User: What surface of Hahella chejuensis ribonuclease H does this nanobody cover?

Target: MKTVEIYTDGACKKNPGPGGWGAILIYGKNEKEIYGGELDTTNNRMELMAAIEALRALKQGCKVELYTDSQYVRKGITEWMQNWIKKGWRTSGGDPVKNVDLWQALDKERNKHDISWRWVKGHSGHPLNERADELANLGVKEALGETG

Starting nanobody: EVQLVESGGGLVQPGGSLTLSCAASGFTVSSYTMAWYRQAPGKKRELVAGIFRGGFTYYMDSVKGRFTISRDNAKNSVYLQMNSLRAEDTAVYYCARYSPSEGDPNTVEPSWGQGTLVTVSS

The two are predicted to dock like this:
């Protein structure tokens, strides 16, 4: 089983506001770049969307190394989701978890694959995460109607 | 012991060329994502170019077409060929390797060399 490497990033103007997500998928010598945008969103939602859409782009279960600099995604994956799943995706006050729609989508997609999550430290920027940021910004421009 | 030793910096006129070298020891450069960063006075360190384990390369927009990153696996070295240099390219240039951090093997972070100064001045 060959490894797919995935690099993701999200961007958002005026958070909340127009946002975009980008991802790069690498398998051997092959590269695929994807992106999208939304007019009314947040940075955290775009970081989640980037991971969700990248995993959805895989046609079958894969061994995946997924790189992100999102602390929000990191904390969800490493700290929060275990308890959220146990408690039915609700906070202690009984309200749905913030961004629950995307967290549930991410949980569904991640369970299709053998994922090793790689947390990129700081904004020193892994080269391909910087490229994913460029794609996310294309998504912002597309949502604003600025890509001619 | 992991070491990254940059060389090749210097003073050059606008429009000139320089080749930076990064000699690596303690690891195999082809097994890691390697990159060049730069830091101008008073500015944050920024990614310039990267070379992924499989050979795929990345360049920041302002250097595309002017700079080329490469590696020589036999010499265990990474290079940055810089052409058509501009005053704004003046910075300390750092070679970097992305690797697992000491405290958390799932976190990746750059390890830096000492840097080499490039000054582009008329």
């Amino acid at each position: 089983m060959k490894t797919v490497e995935i690099y993701t990033d999200g961007a958002c103007k005026k958070n909340p506001g127009p946002g975009g997500w980008g991802a790069i998928l690498i398998y051997g010598k092959n590269e695929k770049e994807i992106y999208g945008g939304e007019l009314d969103t947040t940075n955290n939602r775009m970081e989640l969307m980037a991971a969700i859409e990248a995993l959805r782009a895989l046609k079958q279960g894969c061994k995946v190394e997924l790189y992100t600099d999102s602390q929000y995604v990191r904390k969800g994956i490493t700290e929060w989701m275990q308890n959220w799943i146990k408690k039915g995706w609700r906070t202690s006050g009984g309200d749905p978890v913030k961004n629950v729609d995307l967290w549930q989508a991410l949980d569904k997609e991640r369970n299709k694959h053998d994922i090793s999550w790689r947390w990129v430290k700081g904004h020193s920027g892994h080269p391909l995460n910087e490229r994913a940021d460029e794609l996310a910004n294309l998504g912002v421009k597309e949502a604003l109607g600025e890509t001619g | 012991e992991v070491q990254l030793v940059e060389s090749g910096g210097g003073l050059v006129q606008p429009g000139g060329s320089l080749t930076l070298s990064c000699a690596a020891s303690g690891f195999t450069v082809s097994s890691y994502t390697m990159a060049w960063y730069r830091q101008a006075p008073g500015k944050k360190r920024e990614l310039v170019a990267g070379i992924f384990r499989g050979g795929f390369t990345y360049y920041m927009d302002s250097v595309k077409g002017r700079f080329t990153i490469s590696r020589d696996n036999a010499k265990n070295s990474v290079y940055l060929q810089m052409n058509s240099l501009r005053a704004e390219d003046t910075a300390v240039y750092y070679c970097a390797r992305y690797s697992p951090s000491e405290g958390d093997p799932n976190t990746v972070e750059p390890s830096w060399g000492q840097g080499t100064l490039v000054t582009v001045s008329s």

Model: It covers the target's loop from Lys121 to His126, the helix beginning at Pro127, and neighbouring strands. The binder's CDR3 pairs backbone to backbone with target Trp119 and Lys121, while CDR2 lies across target Ile26 and Leu128. All structures and outcomes here are model predictions, not experimental results. Numbering is sequential along each chain, not an antibody scheme.

User: Binder Phe56 rests on target Glu31, and binder Tyr58 lies along the helix, hydrogen bonding to Glu134. Does Phe56→Leu + Tyr58→Arg make the binder stick better?

Model: No, predicted binding is probably worse. The leucine touches target Ile26 and Glu31. The arginine forms salt bridges with target Glu31 and Glu33 but sits near Arg131, so repulsion and lost aromatic packing may outweigh those gains.

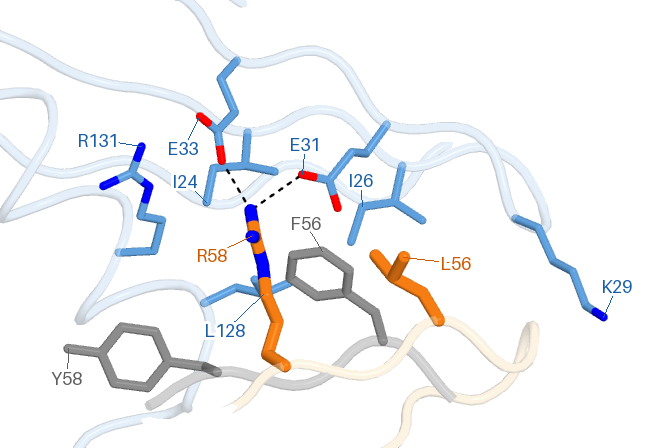
Phe56→Leu + Tyr58→Arg near target Ile26, Glu31, Glu33 and Arg131, with old side chains gray, new ones orange and target residues blue. Each close-up shows one of several predicted models, with close polar atoms joined by dashes; some don't hold up in repeat predictions, and the text doesn't count them.

User: Binder Tyr98 hydrogen bonds to the target loop's backbone, and binder Thr107 to target Arg74. Is Tyr98→His + Thr107→Tyr a help, a hindrance, or neither?

Model: Neither, in the prediction, so the starting design stays. The histidine touches only target Pro127, and the new tyrosine finds no stable partner. The binder shifts and its Ser30 bonds to target Lys29, which may offset the losses.

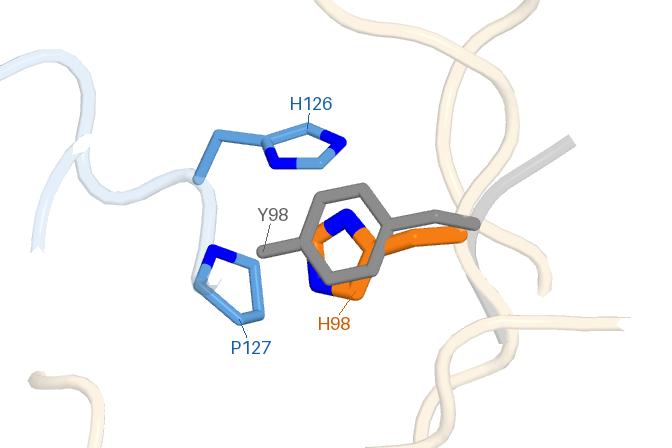
Tyr98→His near target His126 and Pro127, with the old binder laid onto the new pose.

User: Returning to the binder's rings on target Glu31 and the helix, is the Phe56→Ser + Tyr58→Arg variant tighter or looser than the start?

Model: Looser, as modelled. No reliable placement emerges, so contacts cannot explain it. Both variants with arginine here lean the same way, though neither separates it from the swap at 56.

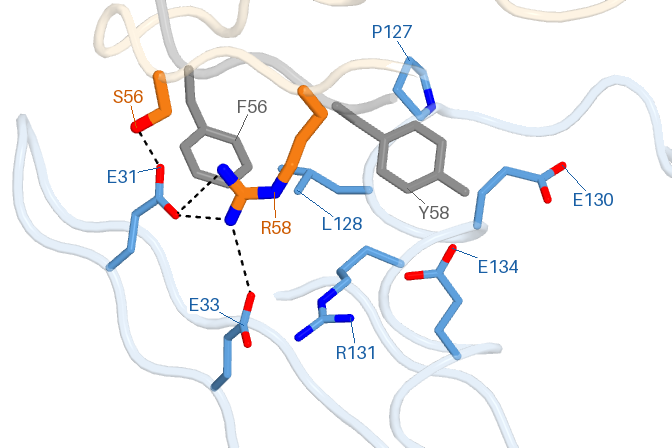
Phe56→Ser + Tyr58→Arg with target Glu31, Pro127, Arg131 and Glu134.

User: Binder Phe52 touches target Glu5, Tyr7, Ile26 and Leu128. With Phe52→Met + Phe56→Ile, which also removes the ring on Glu31, which way would binding move?

Model: Sharply upward, by prediction, making this the best design so far. The methionine settles on target Pro127 and Leu128, and the isoleucine on Ile26. Aliphatic side chains may fit this hydrophobic patch better than two rigid rings, although the credit belongs to the pair.

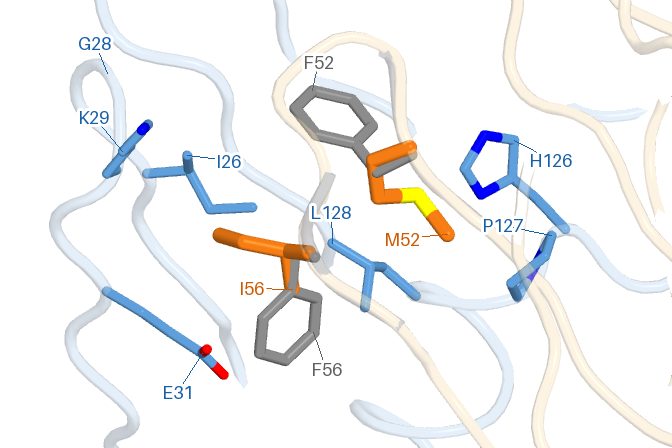
Phe52→Met + Phe56→Ile beside target Ile26, Pro127 and Leu128.

User: In that design, binder Thr33 sits against target His126 and Pro127. Tell me what Thr33→Ser does to affinity.

Model: It lowers predicted affinity. Serine hydrogen bonds to target His126 but no longer reaches Pro127, suggesting that threonine's methyl group supplies useful packing. Binder Tyr58 also loses its bond to target Glu134.

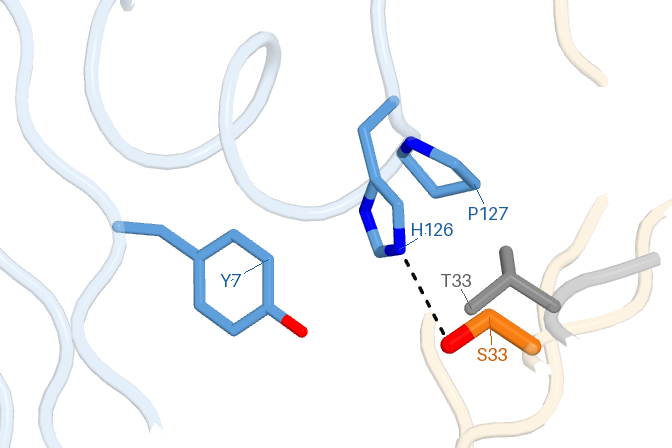
Thr33→Ser beside target Tyr7, His126 and Pro127.

User: Binder Ile56 leans on target Ile26, and binder Thr107 still bonds to Arg74. Does Ile56→Gln + Thr107→Met improve binding?

Model: No, it is expected to weaken it. The glutamine trades target Ile26 for a bond to the Gly28 backbone, and the methionine trades Arg74 for contact with Trp119 and Lys121. Either exchange could be responsible.

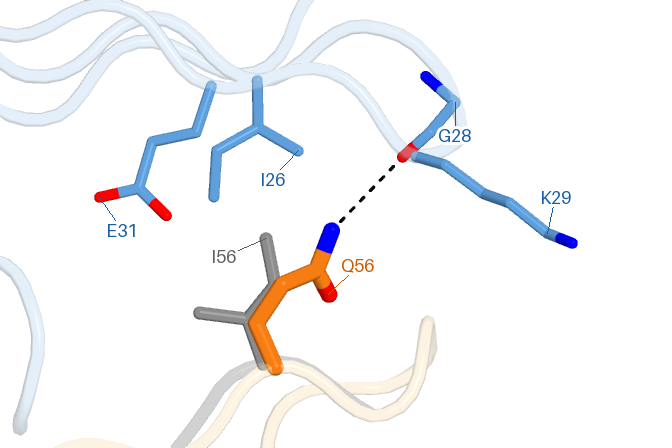
Ile56→Gln near target Ile26 and Gly28.

User: Binder Thr33 and Met52 share target Pro127, also touching His126 and Leu128 respectively. What is your verdict on Thr33→Ile + Met52→Phe?

Model: A predicted hindrance. The isoleucine reaches target Tyr7, Pro127 and Leu128 but leaves His126, while the phenylalanine meets Ile26 and Pro127. Binder Tyr37 and Tyr98 lose their bonds to target Ser124, so the extra bulk may unsettle the fit against the loop.

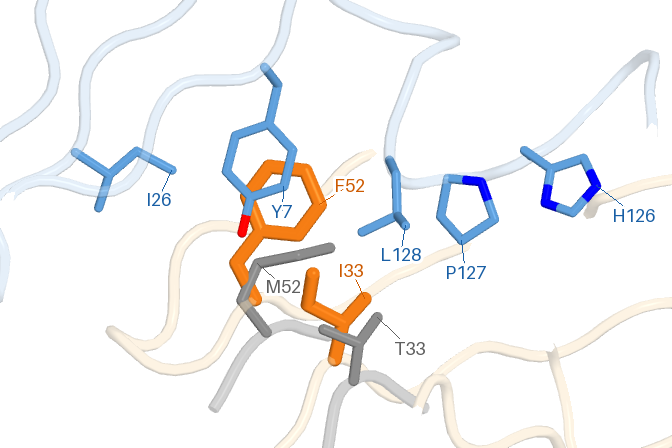
Thr33→Ile + Met52→Phe among target Tyr7, Ile26, Pro127 and Leu128.

User: Binder Asn106 hydrogen bonds to target Arg118 and pairs with the backbone of Trp119. Is the Asn106→Glu variant tighter or looser?

Model: Looser, as computed. Glutamate keeps the backbone pairing and adds a bond to target Trp119, but the Arg118 bond disappears and no salt bridge replaces it. The shorter, neutral amide probably suits the geometry better.

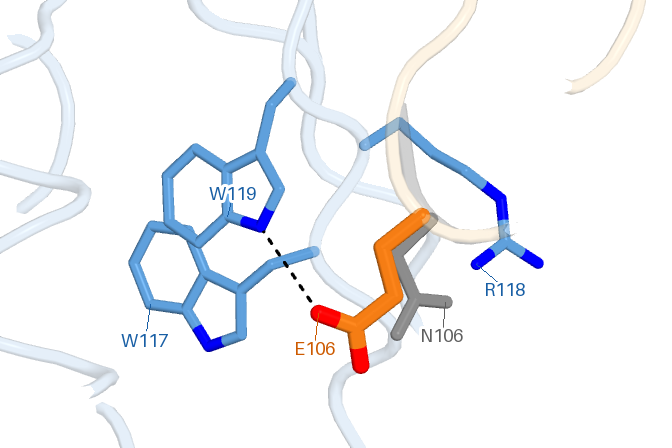
Asn106→Glu beside target Trp117, Arg118 and Trp119.

User: Binder Tyr98 now bonds to the backbone of target Ser124, Gly125 and His126. Where would Tyr98→Trp move binding?

Model: Upward, in the prediction, and the swap joins the best design so far. Tryptophan gives up those bonds but spreads over target Val120, Gly125, His126 and Pro127. Covering this loop with a broad ring seems worth more than the hydroxyl's hydrogen bonds.

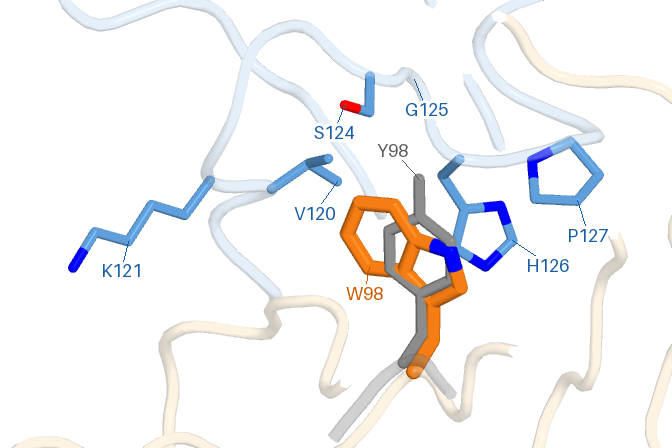
Tyr98→Trp against target Val120, Gly125, His126 and Pro127.

User: Binder Ile56 touches target Ile26 and Glu31, while binder Val108 rests on target Tyr67 and Val120. What does Ile56→Asn + Val108→Ile do to affinity?

Model: It leaves modelled affinity about unchanged, and the pair is not kept. The new isoleucine preserves valine's contacts. The asparagine bonds to target Glu31 and the Lys29 backbone, perhaps making up for lost packing.

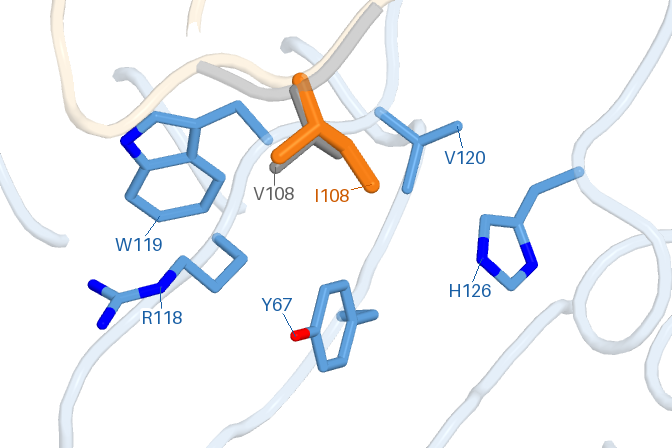
Val108→Ile near target Tyr67, Trp119 and Val120.

User: Binder Trp98 covers the loop, and binder Thr107 meets target Arg74 and Lys121. Does Trp98→Leu + Thr107→Gln make the binder stick better?

Model: No, predicted binding is far worse. The leucine reaches only target His126, and the glutamine bonds to the Trp119 backbone. Binder Asp104 and Asn106 also let go of target Arg74 and Arg118. Losing the large ring plausibly loosens CDR3, though the glutamine may contribute.

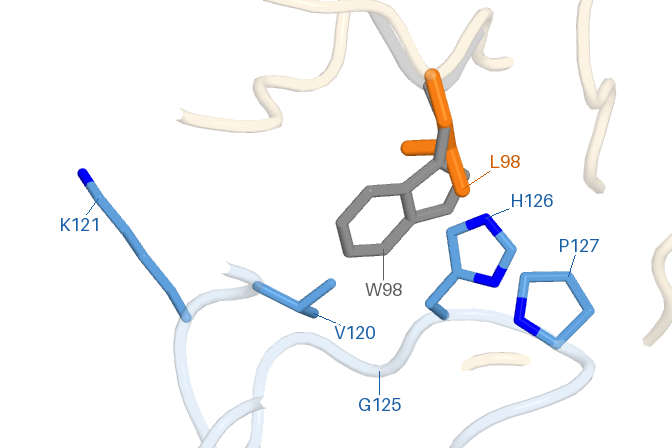
Trp98→Leu beside target Val120, Gly125 and His126.

User: Binder Arg53 forms salt bridges with target Glu5 and Glu65. Would Arg53→Lys help or hinder?

Model: Neither, really, by prediction, so arginine stays. Lysine keeps only the bridge to target Glu5, which suggests that the one to Glu65 adds little.

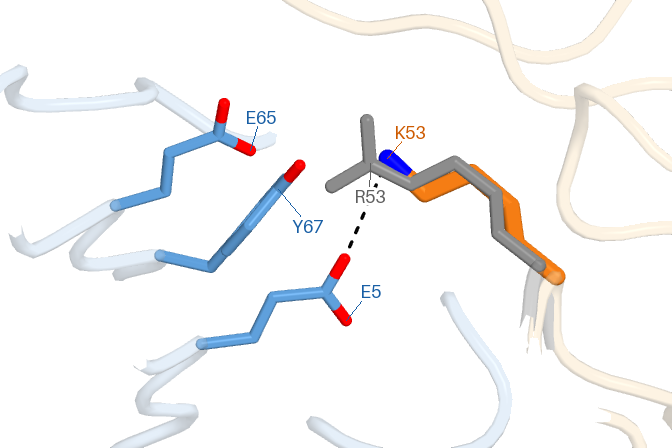
Arg53→Lys near target Glu5, Glu65 and Tyr67.

User: Binder Asp104 pairs with target Arg74, and binder Val108 sits on Tyr67 and Val120 while bonding to the target's backbone. Is Asp104→Trp + Val108→Trp tighter or looser?

Model: Far looser, as modelled, with no dependable structure to inspect. Removing a salt bridge and crowding the backbone pairing are both plausible causes.

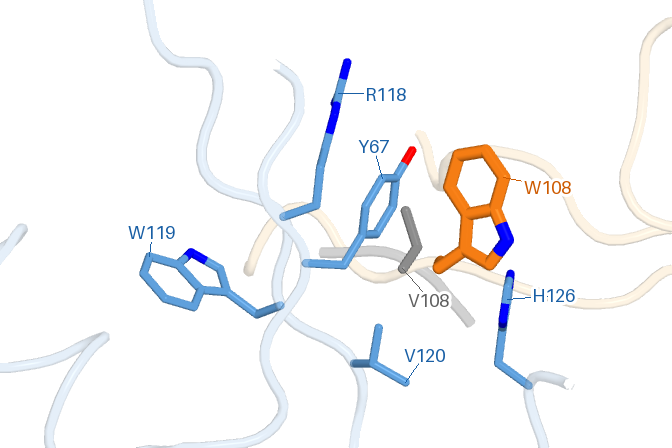
Val108→Trp with target Tyr67, Trp119 and Val120.

User: Suppose the best design so far acquires Thr107→Leu alone, replacing the threonine that meets target Arg74 and Lys121. Which way does binding go?

Model: Probably nowhere; the prediction stays flat, and threonine remains. Leucine loses the bond to target Arg74 and lies against Trp119 instead, so that bond appears replaceable.

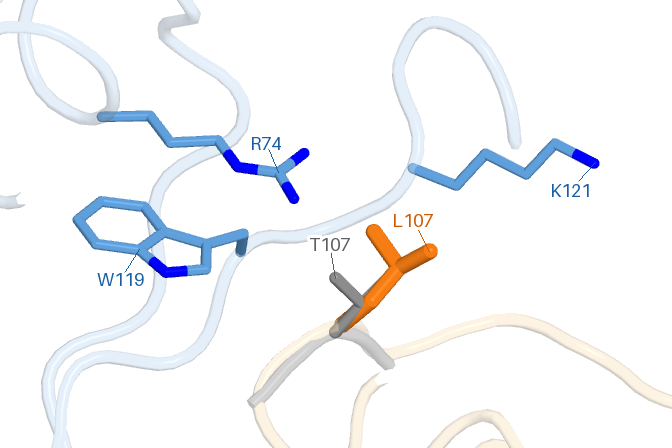
Thr107→Leu among target Arg74, Trp119 and Lys121.

User: Binder Arg53 still bridges target Glu5 and Glu65, and binder Val108 still touches Tyr67 and Val120. Tell me what Arg53→His + Val108→Ile does to affinity.

Model: It raises predicted affinity slightly, and both swaps carry forward. The histidine hydrogen bonds to target Glu5, while the isoleucine keeps valine's partners. Its extra carbon may fill space better, but the contacts do not clearly explain the gain, and its earlier pairing with Asn56 is neutral.

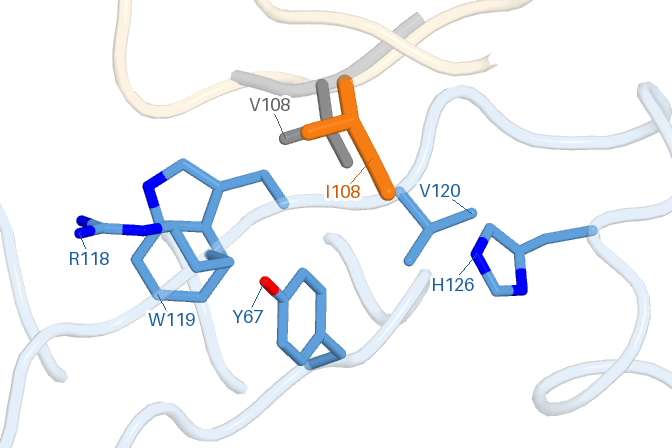
Val108→Ile beside target Tyr67, Val120 and His126.

User: Binder Gly50 only grazes target Pro127, and binder His53 bonds to Glu5. Does Gly50→Ile + His53→Asn improve binding?

Model: No, computed binding is far worse. The isoleucine presses on target Pro127, while binder Thr33 and Met52 lose contact with it, and the asparagine hardly reaches target Glu5. Bulk at 50 may wedge the surfaces apart, though the lost hydrogen bond could matter too.

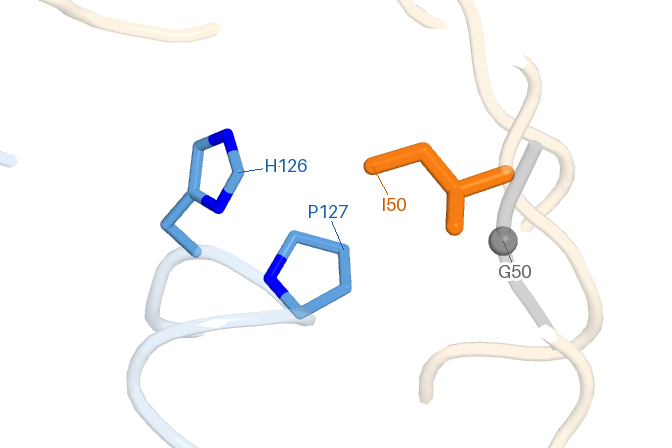
Gly50→Ile next to target His126 and Pro127.

User: Which design comes out best overall?

Model: The one carrying Phe52→Met + Arg53→His + Phe56→Ile + Tyr98→Trp + Val108→Ile. It is predicted to bind far better than the start, with a confidently modelled interface.

Final nanobody: EVQLVESGGGLVQPGGSLTLSCAASGFTVSSYTMAWYRQAPGKKRELVAGIMHGGITYYMDSVKGRFTISRDNAKNSVYLQMNSLRAEDTAVYYCARWSPSEGDPNTIEPSWGQGTLVTVSS

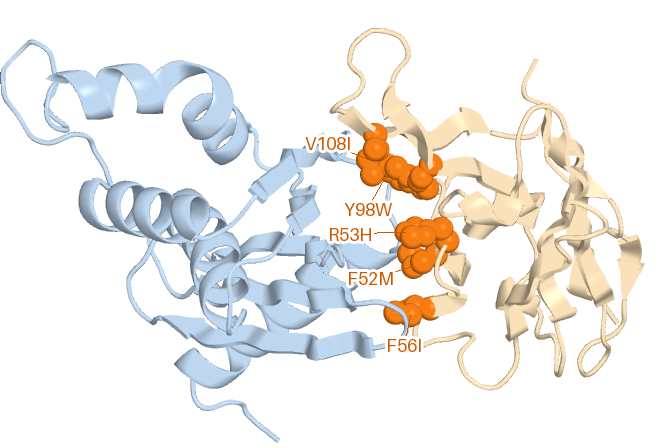
The whole final complex, with the target pale blue, the binder pale orange and side chains that differ from the start as orange spheres.

User: What does this target want from a binder?

Model: The predictions favor close packing around target His126, Pro127 and Leu128. On the binder, that means tryptophan at 98, threonine at 33, and methionine at 52 together with isoleucine at 56, which reaches target Ile26. Binder Tyr58 appears worth keeping along the helix.

In CDR3, they favor backbone pairing with target Trp119 and Lys121, using asparagine at 106 and valine or isoleucine at 108. The best design also keeps salt bridges from binder Asp104 and Glu109 to target Arg74 and Lys121, though neither is varied alone. Binder position 107 tolerates leucine, and 53 accepts arginine, lysine or histidine facing target Glu5.

The predictions disfavor serine at binder position 33 and glutamate at 106. On the less certain evidence of paired swaps, they also argue against bulk at 50, arginine at 58, leucine at 98, and tryptophans at 104 and 108.